User: The target is an Imm70 family immunity protein from Galliscardovia ingluviei: MTIALEYWYNHVVLGTEGLLNSFFATVCMRLEDGVWGSRFPVVMRQLYWGHVEVASLQDGIAELEVIKREFLERSVSDALWVTGDENTHVEPSYLVTRGEYAHNLFEYFTTIDEASLLDRLIRVFTKAKNLKGGQIVKITGSFVLA

The starting design is a 74-residue minibinder: DGWGERNPGYVRALEREARRLARLMRGASRSERVRLVRRLEAINDEALADPSISEASRARIAMLLSRAERILAE

In silico complex, binder last:
Amino acid sequence: MTIALEYWYNHVVLGTEGLLNSFFATVCMRLEDGVWGSRFPVVMRQLYWGHVEVASLQDGIAELEVIKREFLERSVSDALWVTGDENTHVEPSYLVTRGEYAHNLFEYFTTIDEASLLDRLIRVFTKAKNLKGGQIVKITGSFVLA
Amino acid sequence: DGWGERNPGYVRALEREARRLARLMRGASRSERVRLVRRLEAINDEALADPSISEASRARIAMLLSRAERILAE
Repeated sequence: MTIALEYWYNHVVLGTEGLLNSFFATVCMRLEDGVWGSRFPVVMRQLYWGHVEVASLQDGIAELEVIKREFLERSVSDALWVTGDENTHVEPSYLVTRGEYAHNLFEYFTTIDEASLLDRLIRVFTKAKNLKGGQIVKITGSFVLA
Repeated sequence: DGWGERNPGYVRALEREARRLARLMRGASRSERVRLVRRLEAINDEALADPSISEASRARIAMLLSRAERILAE
């Protein structure tokens, strides 16, 4: 299923459930030492849980900037693909191809329309923060159970 | 290698128990939910400490714990 962000009347497509689960799992295992939300509570405990409160958007942007900076320093081989029972989801072919030439995790994690996932998240949080005194950012779909 | 020569049944049992506990969350009372989350925390700690548990399995267990914590916070 396709996962999107929503704020106000805007709908911003990101990618597949598998891509987003891989992104959150990679953040947890590589940047948080396996303790979910220990460094990035807005991204990992609010966004992943379904929505980001208005008051948290600035902190969320700061978290995403740190994730971006650290992903820029990490090999594509650090990407972690998580399935429910083994092999229920496979890395889509466009990401396999991206992985052959991407220099790092930041370049690797891209939306289905080939934009940077992290830059899109940062842009959405920024737009939502500035819109009419702040808007909640929601994430669509139920992708929590792997 | 995520498996090595360890007993695969042990690995599957740990993750299977985490999945079972997480699924009980919605139907549980508030006090039961606290106990379920504590049990999931213990499973997560065990998974992080055991070198025979694959990174993918550790990630899945962490995700299950996170979902349970969300339900407890509702």

Where do they meet?

Advisor: The site spans target helix residues, including Asn21, Met29, Arg30, Arg45, Tyr48 and Trp49, and loop residues such as Gly34, Trp36, Leu80, Val82, Asp85 and Val144. The binder faces it mainly with helix 3, which runs from Glu55, beside target Arg30, to Arg70, against target Trp49. All structures here are predictions, and every binding outcome is computed from them, not measured. The starting design is our template, meaning the best design so far.

User: What does M25G/L48D do?

Advisor: Predicted affinity is essentially unchanged, so the template stays. Binder position 25, in helix 1, has no lasting target contact as either residue. In helix 2, Leu48 rests against target Gly34, and aspartate gives up that contact, which suggests it contributes little.

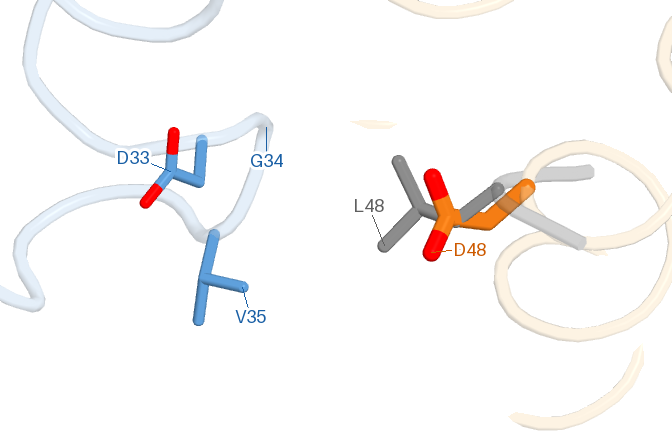
L48D near target Asp33, Gly34 and Val35, with the old side chain gray, the new one orange and target residues blue. Dashes in these pictures mark polar contacts in a single prediction; the description keeps to bonds found in a majority of the models.

User: And A62L/S66K?

Advisor: This variant is far less likely to bind, by the model, which cannot place it reliably. In binder helix 3, Ala62 grazes target Cys28, Gly34 and Trp36, while Ser66 hydrogen-bonds to Trp36 and Trp49. Both replacements are larger and may crowd this stretch, but their effects cannot be separated.

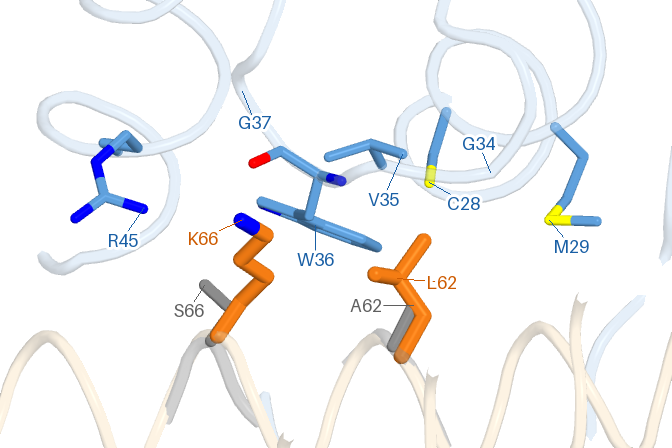
A62L/S66K overlaid on the template's pose, near target Cys28, Gly34, Trp36 and Arg45.

User: What about M63I/R70L?

Advisor: It underperforms in silico, and its placement is uncertain. Binder Met63, in helix 3, lies against target Asn21, Trp36, Tyr48 and Val82, where branched isoleucine may fit less well than flexible methionine. Leucine also lacks the side-chain donor Arg70 can offer the backbone of target Trp49.

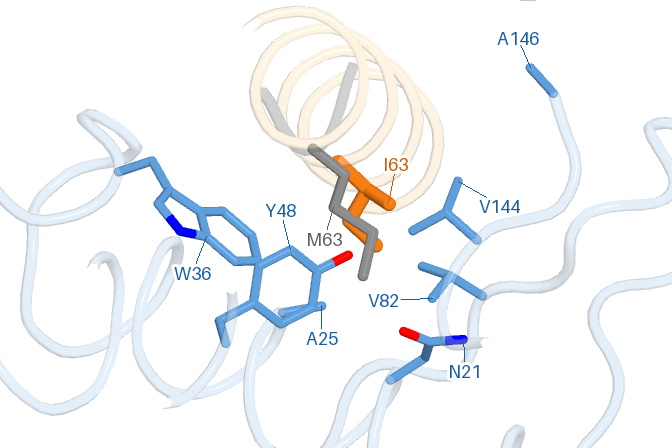
M63I among target Asn21, Trp36, Tyr48 and Val82.

User: How does L48T/M63L fare?

Advisor: Predicted affinity decreases sharply, with no dependable binding mode. Losing binder Leu48's contact with target Gly34 was tolerated earlier, so Leu63 is the likelier cause. Leucine keeps methionine's hydrophobicity, which hints that shape matters too.

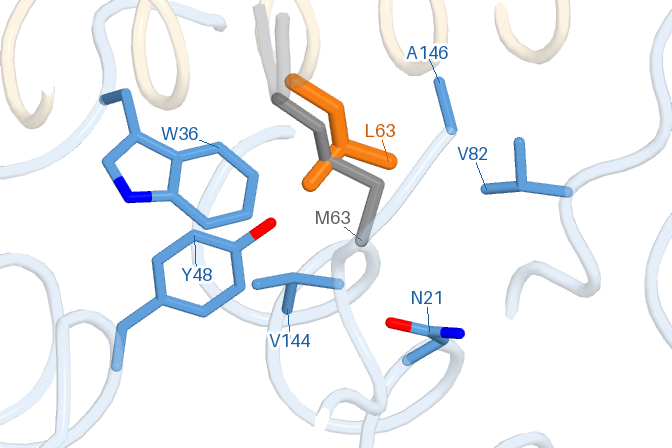
M63L beside target Asn21, Trp36, Tyr48 and Val82.

User: What happens with M63Q/R67I?

Advisor: The pair is predicted to destabilize the complex severely, leaving the arrangement unresolved. Glutamine has roughly methionine's length but brings a polar amide to largely nonpolar neighbors. Isoleucine replaces binder Arg67, which leans on target Val144, and could share the blame.

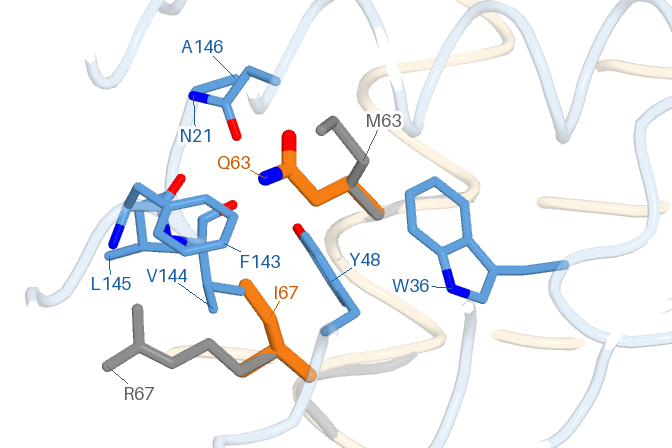
M63Q/R67I on the template's pose, with target Trp36, Tyr48 and Val144.

User: And E55V/S66D?

Advisor: It is predicted to bind much more weakly and has no trustworthy placement. Binder Glu55 forms a salt bridge with target Arg30 and touches Leu80; valine cannot form that bridge. Aspartate puts a charge where binder Ser66 meets the two target tryptophans. Either mutation could be costly.

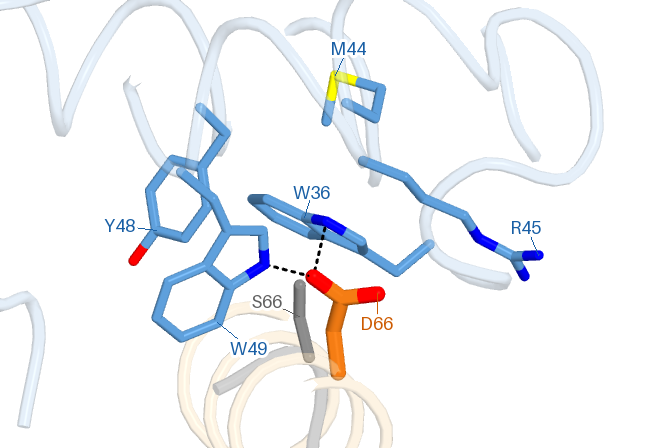
S66D near target Trp36, Arg45, Tyr48 and Trp49.

User: What about L48D/M63E?

Advisor: By the model, binding becomes far less likely, and the docking is unreliable. L48D appeared in a neutral variant, which points to binder Glu63. Burying a carboxylate against target Trp36, Tyr48 and Val82 would probably be expensive.

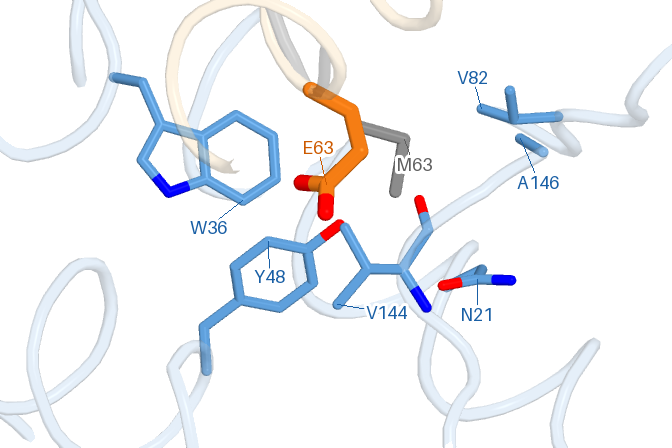
M63E laid onto the template's pose, among target Asn21, Trp36, Tyr48 and Val82.

User: How does E15L/E69R compare?

Advisor: Predicted affinity decreases. Binder position 15, in helix 1, makes no persistent contact before or after. Glu69, in helix 3, pairs with target Arg45 and lies against Trp49, whereas Arg69 only brushes Trp49. Swapping a salt bridge for neighboring positive charges plausibly explains the drop.

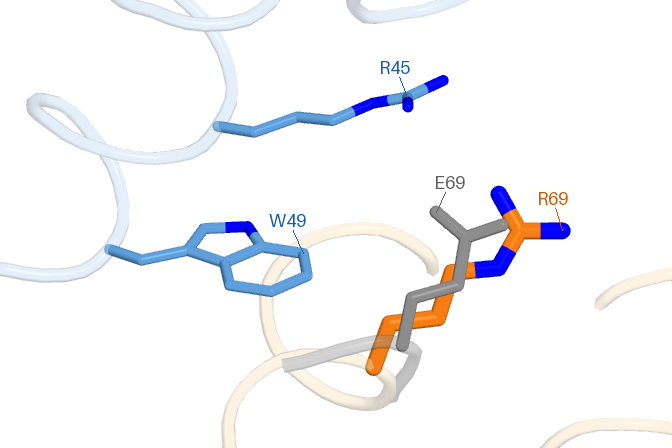
E69R beside target Arg45 and Trp49.

User: And R26D/M63E?

Advisor: It underperforms badly in silico, with no settled position on the target. Binder Arg26, in helix 1, has no regular contact in the template. Both M63E variants fall steeply, strengthening the case against a negative charge in place of Met63.

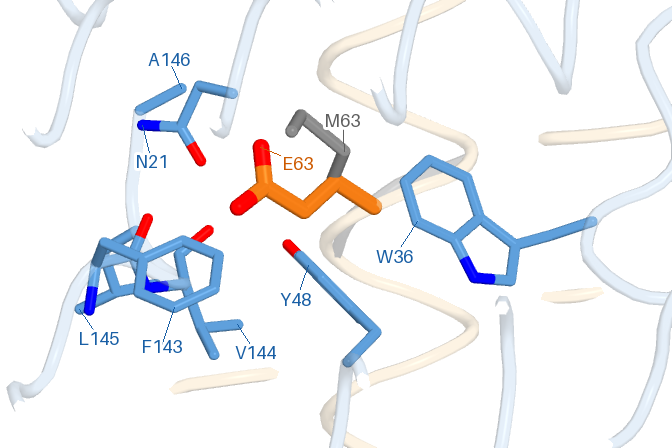
M63E on the template's pose, near target Trp36, Tyr48 and Val144.

User: What does L48Y/R70Y do?

Advisor: This variant is predicted to bind more weakly. Binder Tyr48 trades leucine's contact with target Gly34 for a hydrogen bond to the Asp33 backbone. Binder Tyr70 still touches target Trp49 but loses arginine's bond to its backbone. Binder Arg60 also leaves target Val82, and Glu69 leaves Trp49, so the bulky rings may disturb the seating of helix 3.

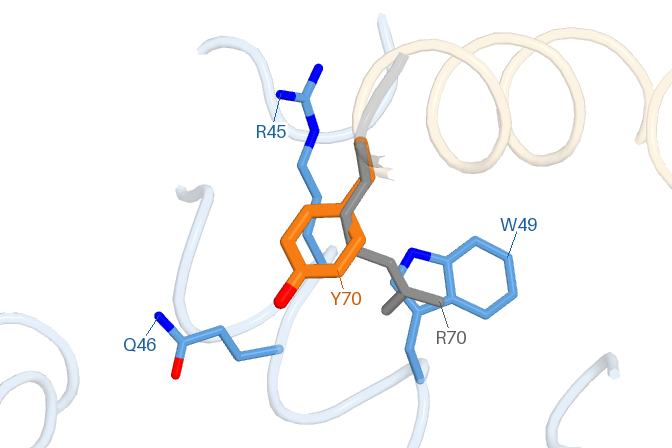
R70Y near target Arg45, Gln46 and Trp49, with the old binder laid onto the new pose.

User: What about W3K/S66D?

Advisor: It is less likely to bind, by the model. Binder position 3, in a loop, has no sustained contact either way. Asp66 keeps serine's hydrogen bonds to target Trp36 and Trp49 and also touches Tyr48. Binder Met63 gains target Ala25 but loses Tyr48, and Glu55 loses Leu80. The cost may lie in these shifts, or in shielding aspartate's charge from water.

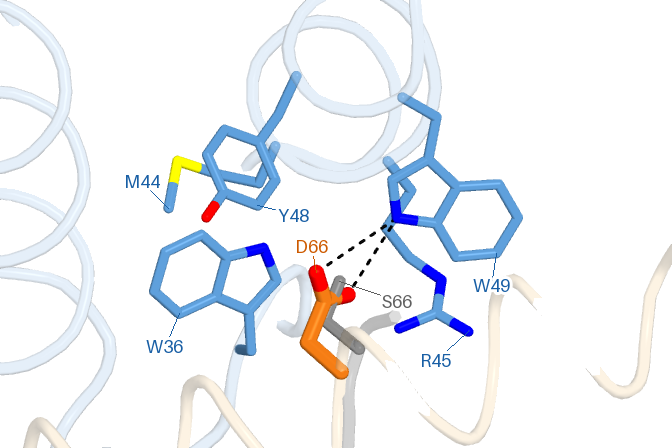
S66D with target Trp36, Met44, Tyr48 and Trp49.

User: And R12I/E55H?

Advisor: Predicted affinity decreases steeply, and the model finds no convincing arrangement. Binder Arg12, in helix 1, has no stable contact to lose. Histidine cannot reproduce Glu55's salt bridge with target Arg30 and may fit poorly beside Leu80, though neither mutation is isolated.

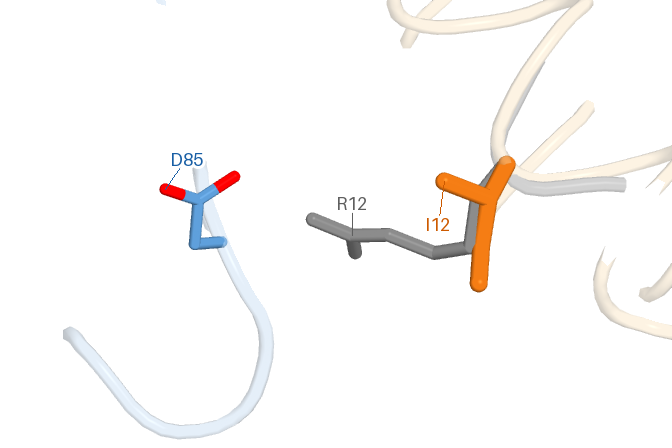
R12I overlaid on the template's pose, near target Asp85.

User: How about L48Y/M63W?

Advisor: The variant is predicted to destabilize the complex greatly, and its orientation is uncertain. L48Y was part of a milder loss, suggesting that binder Trp63 adds damage. Its rigid ring may be too large for methionine's space between target Asn21, Trp36 and Tyr48.

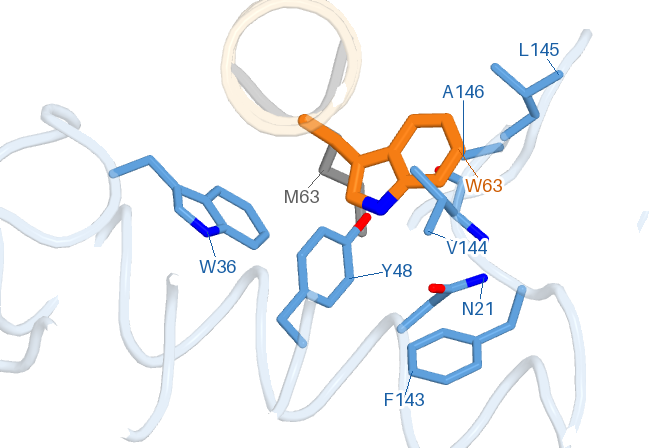
M63W on the template's pose, among target Asn21, Trp36, Tyr48 and Val144.

User: What happens with A59S/E69G?

Advisor: It is predicted to bind far more weakly, with no reliable complex. Serine adds a hydroxyl where binder Ala59, in helix 3, touches nonpolar target Met29. Glycine removes the side chain that meets target Arg45 and Trp49, and may loosen the helix. Both could contribute.

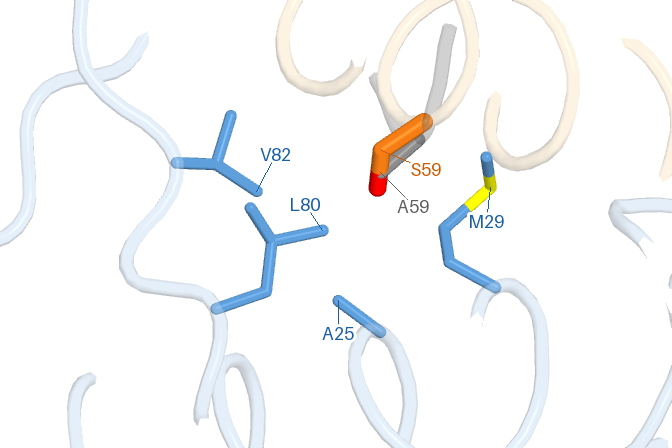
A59S near target Ala25, Met29, Leu80 and Val82.

User: And E15L/E55I?

Advisor: It outperforms the template in silico and replaces it. Binder Leu15 has no lasting contact, while Ile55 gives up the salt bridge to target Arg30 and nestles against Met29 and Leu80. Binder Arg19 gains target Asp85, although Arg58 loses Met29 and Met63 loses Tyr48. Nonpolar contact at 55 probably helps, but it is not isolated. The salt bridge is dispensable here, so the earlier valine and histidine results may reflect shape or their accompanying mutations.

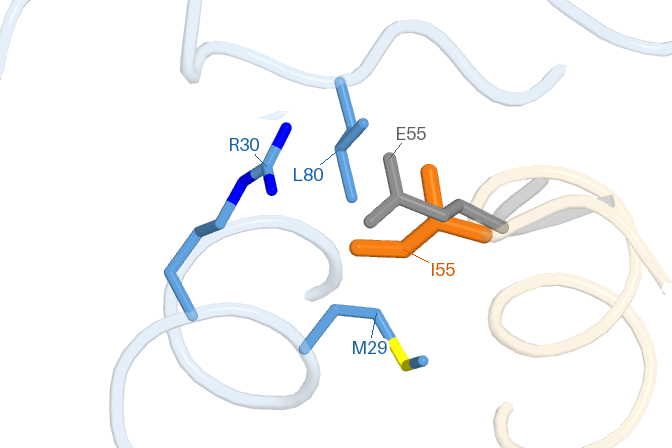
E55I beside target Met29, Arg30 and Leu80.

User: What does A22L/R67N do?

Advisor: Predicted affinity increases, and both mutations join the template. In binder helix 1, Ala22 has no regular contact, whereas leucine just reaches target Ala146. Arg67 only skims target Tyr48 and Val144 in the preceding template, while the shorter asparagine sits against Val144. Either may improve the fit around the target's C-terminus.

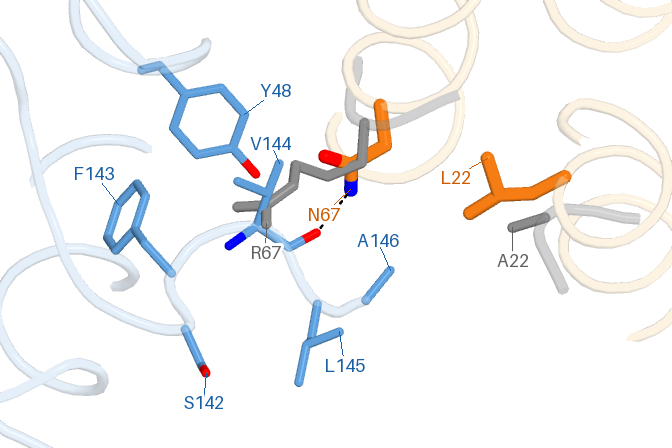
A22L/R67N near target Tyr48, Val144, Leu145 and Ala146.

User: What about W3H/R70G?

Advisor: This variant is predicted to bind more tightly and becomes the template. Binder position 3 remains without a steady contact. Arg70 lay against target Trp49, which glycine hardly reaches. However, binder Ser66 and Asn67 now touch target Tyr48, and Ser66's backbone hydrogen-bonds to Trp49. Removing arginine's bulk may let helix 3 settle closer, though His3 could also matter.

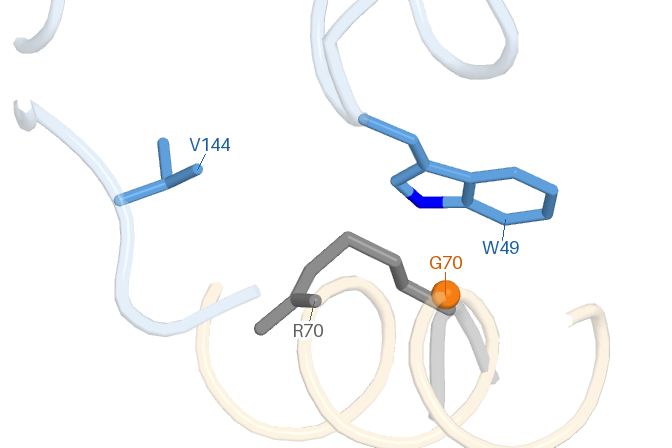
R70G with target Trp49 and Val144.

User: And E69L/G70R?

Advisor: It underperforms in silico, so the template stands. Binder Leu69 and Arg70 both touch target Trp49, but the salt bridge to Arg45 is gone. Binder Ser66 loses contact with target Tyr48, Asn67 loses a hydrogen bond to it, and Arg60 loses a salt bridge with Asp85. The missing acid, the restored bulk or both may be responsible.

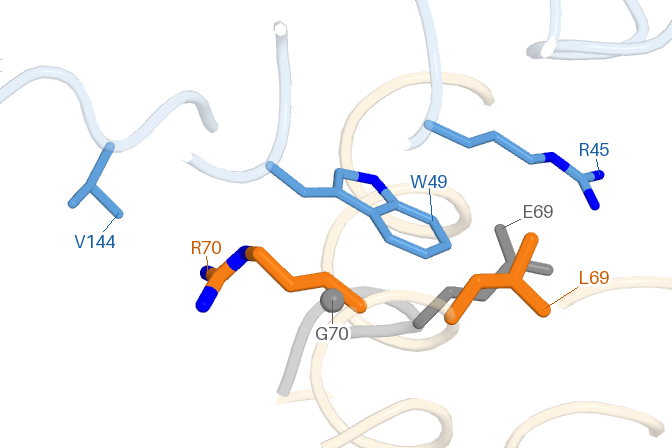
E69L/G70R near target Arg45, Trp49 and Val144.

User: Which design is best overall?

Advisor: The one carrying W3H/E15L/A22L/E55I/R67N/R70G. It is predicted to bind far more tightly than the start, with a confidently modelled interface. Its sequence is: DGHGERNPGYVRALLREARRLLRLMRGASRSERVRLVRRLEAINDEALADPSISIASRARIAMLLSNAEGILAE

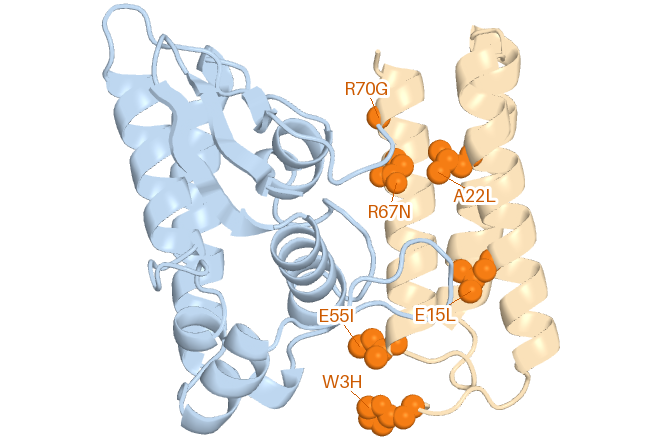
The whole final complex, with the target pale blue, the binder pale orange and side chains that differ from the start as orange spheres.

User: What does this target want from a binder?

Advisor: The predictions favor a closely fitted helix 3, though paired mutations leave individual contributions uncertain. At its center, they favor binder Met63 against target Asn21 and Trp36, and small, neutral Ser66 hydrogen-bonding to Trp36 and Trp49. Nonpolar binder Ile55 and Ala59 cover target Met29, with Ile55 also reaching Leu80. Compact, polar Asn67 hydrogen-bonds to target Tyr48. Tiny Gly70 leaves room beside target Trp49, which binder Ala73 also touches.

Around that core, the predictions favor complementary charges: binder Glu69 with target Arg45, Arg60 with Asp85, and Arg19 with Asp85 and Glu86. Binder Leu22 rests on target Leu145, and Arg26 hydrogen-bonds to its backbone.

They argue against replacing binder Met63, even with another hydrophobic residue, since every such variant fares worse. They also disfavor charge at 66, losing the acid at 69 and, more tentatively, bulk at 62 or 70 and polarity at 59.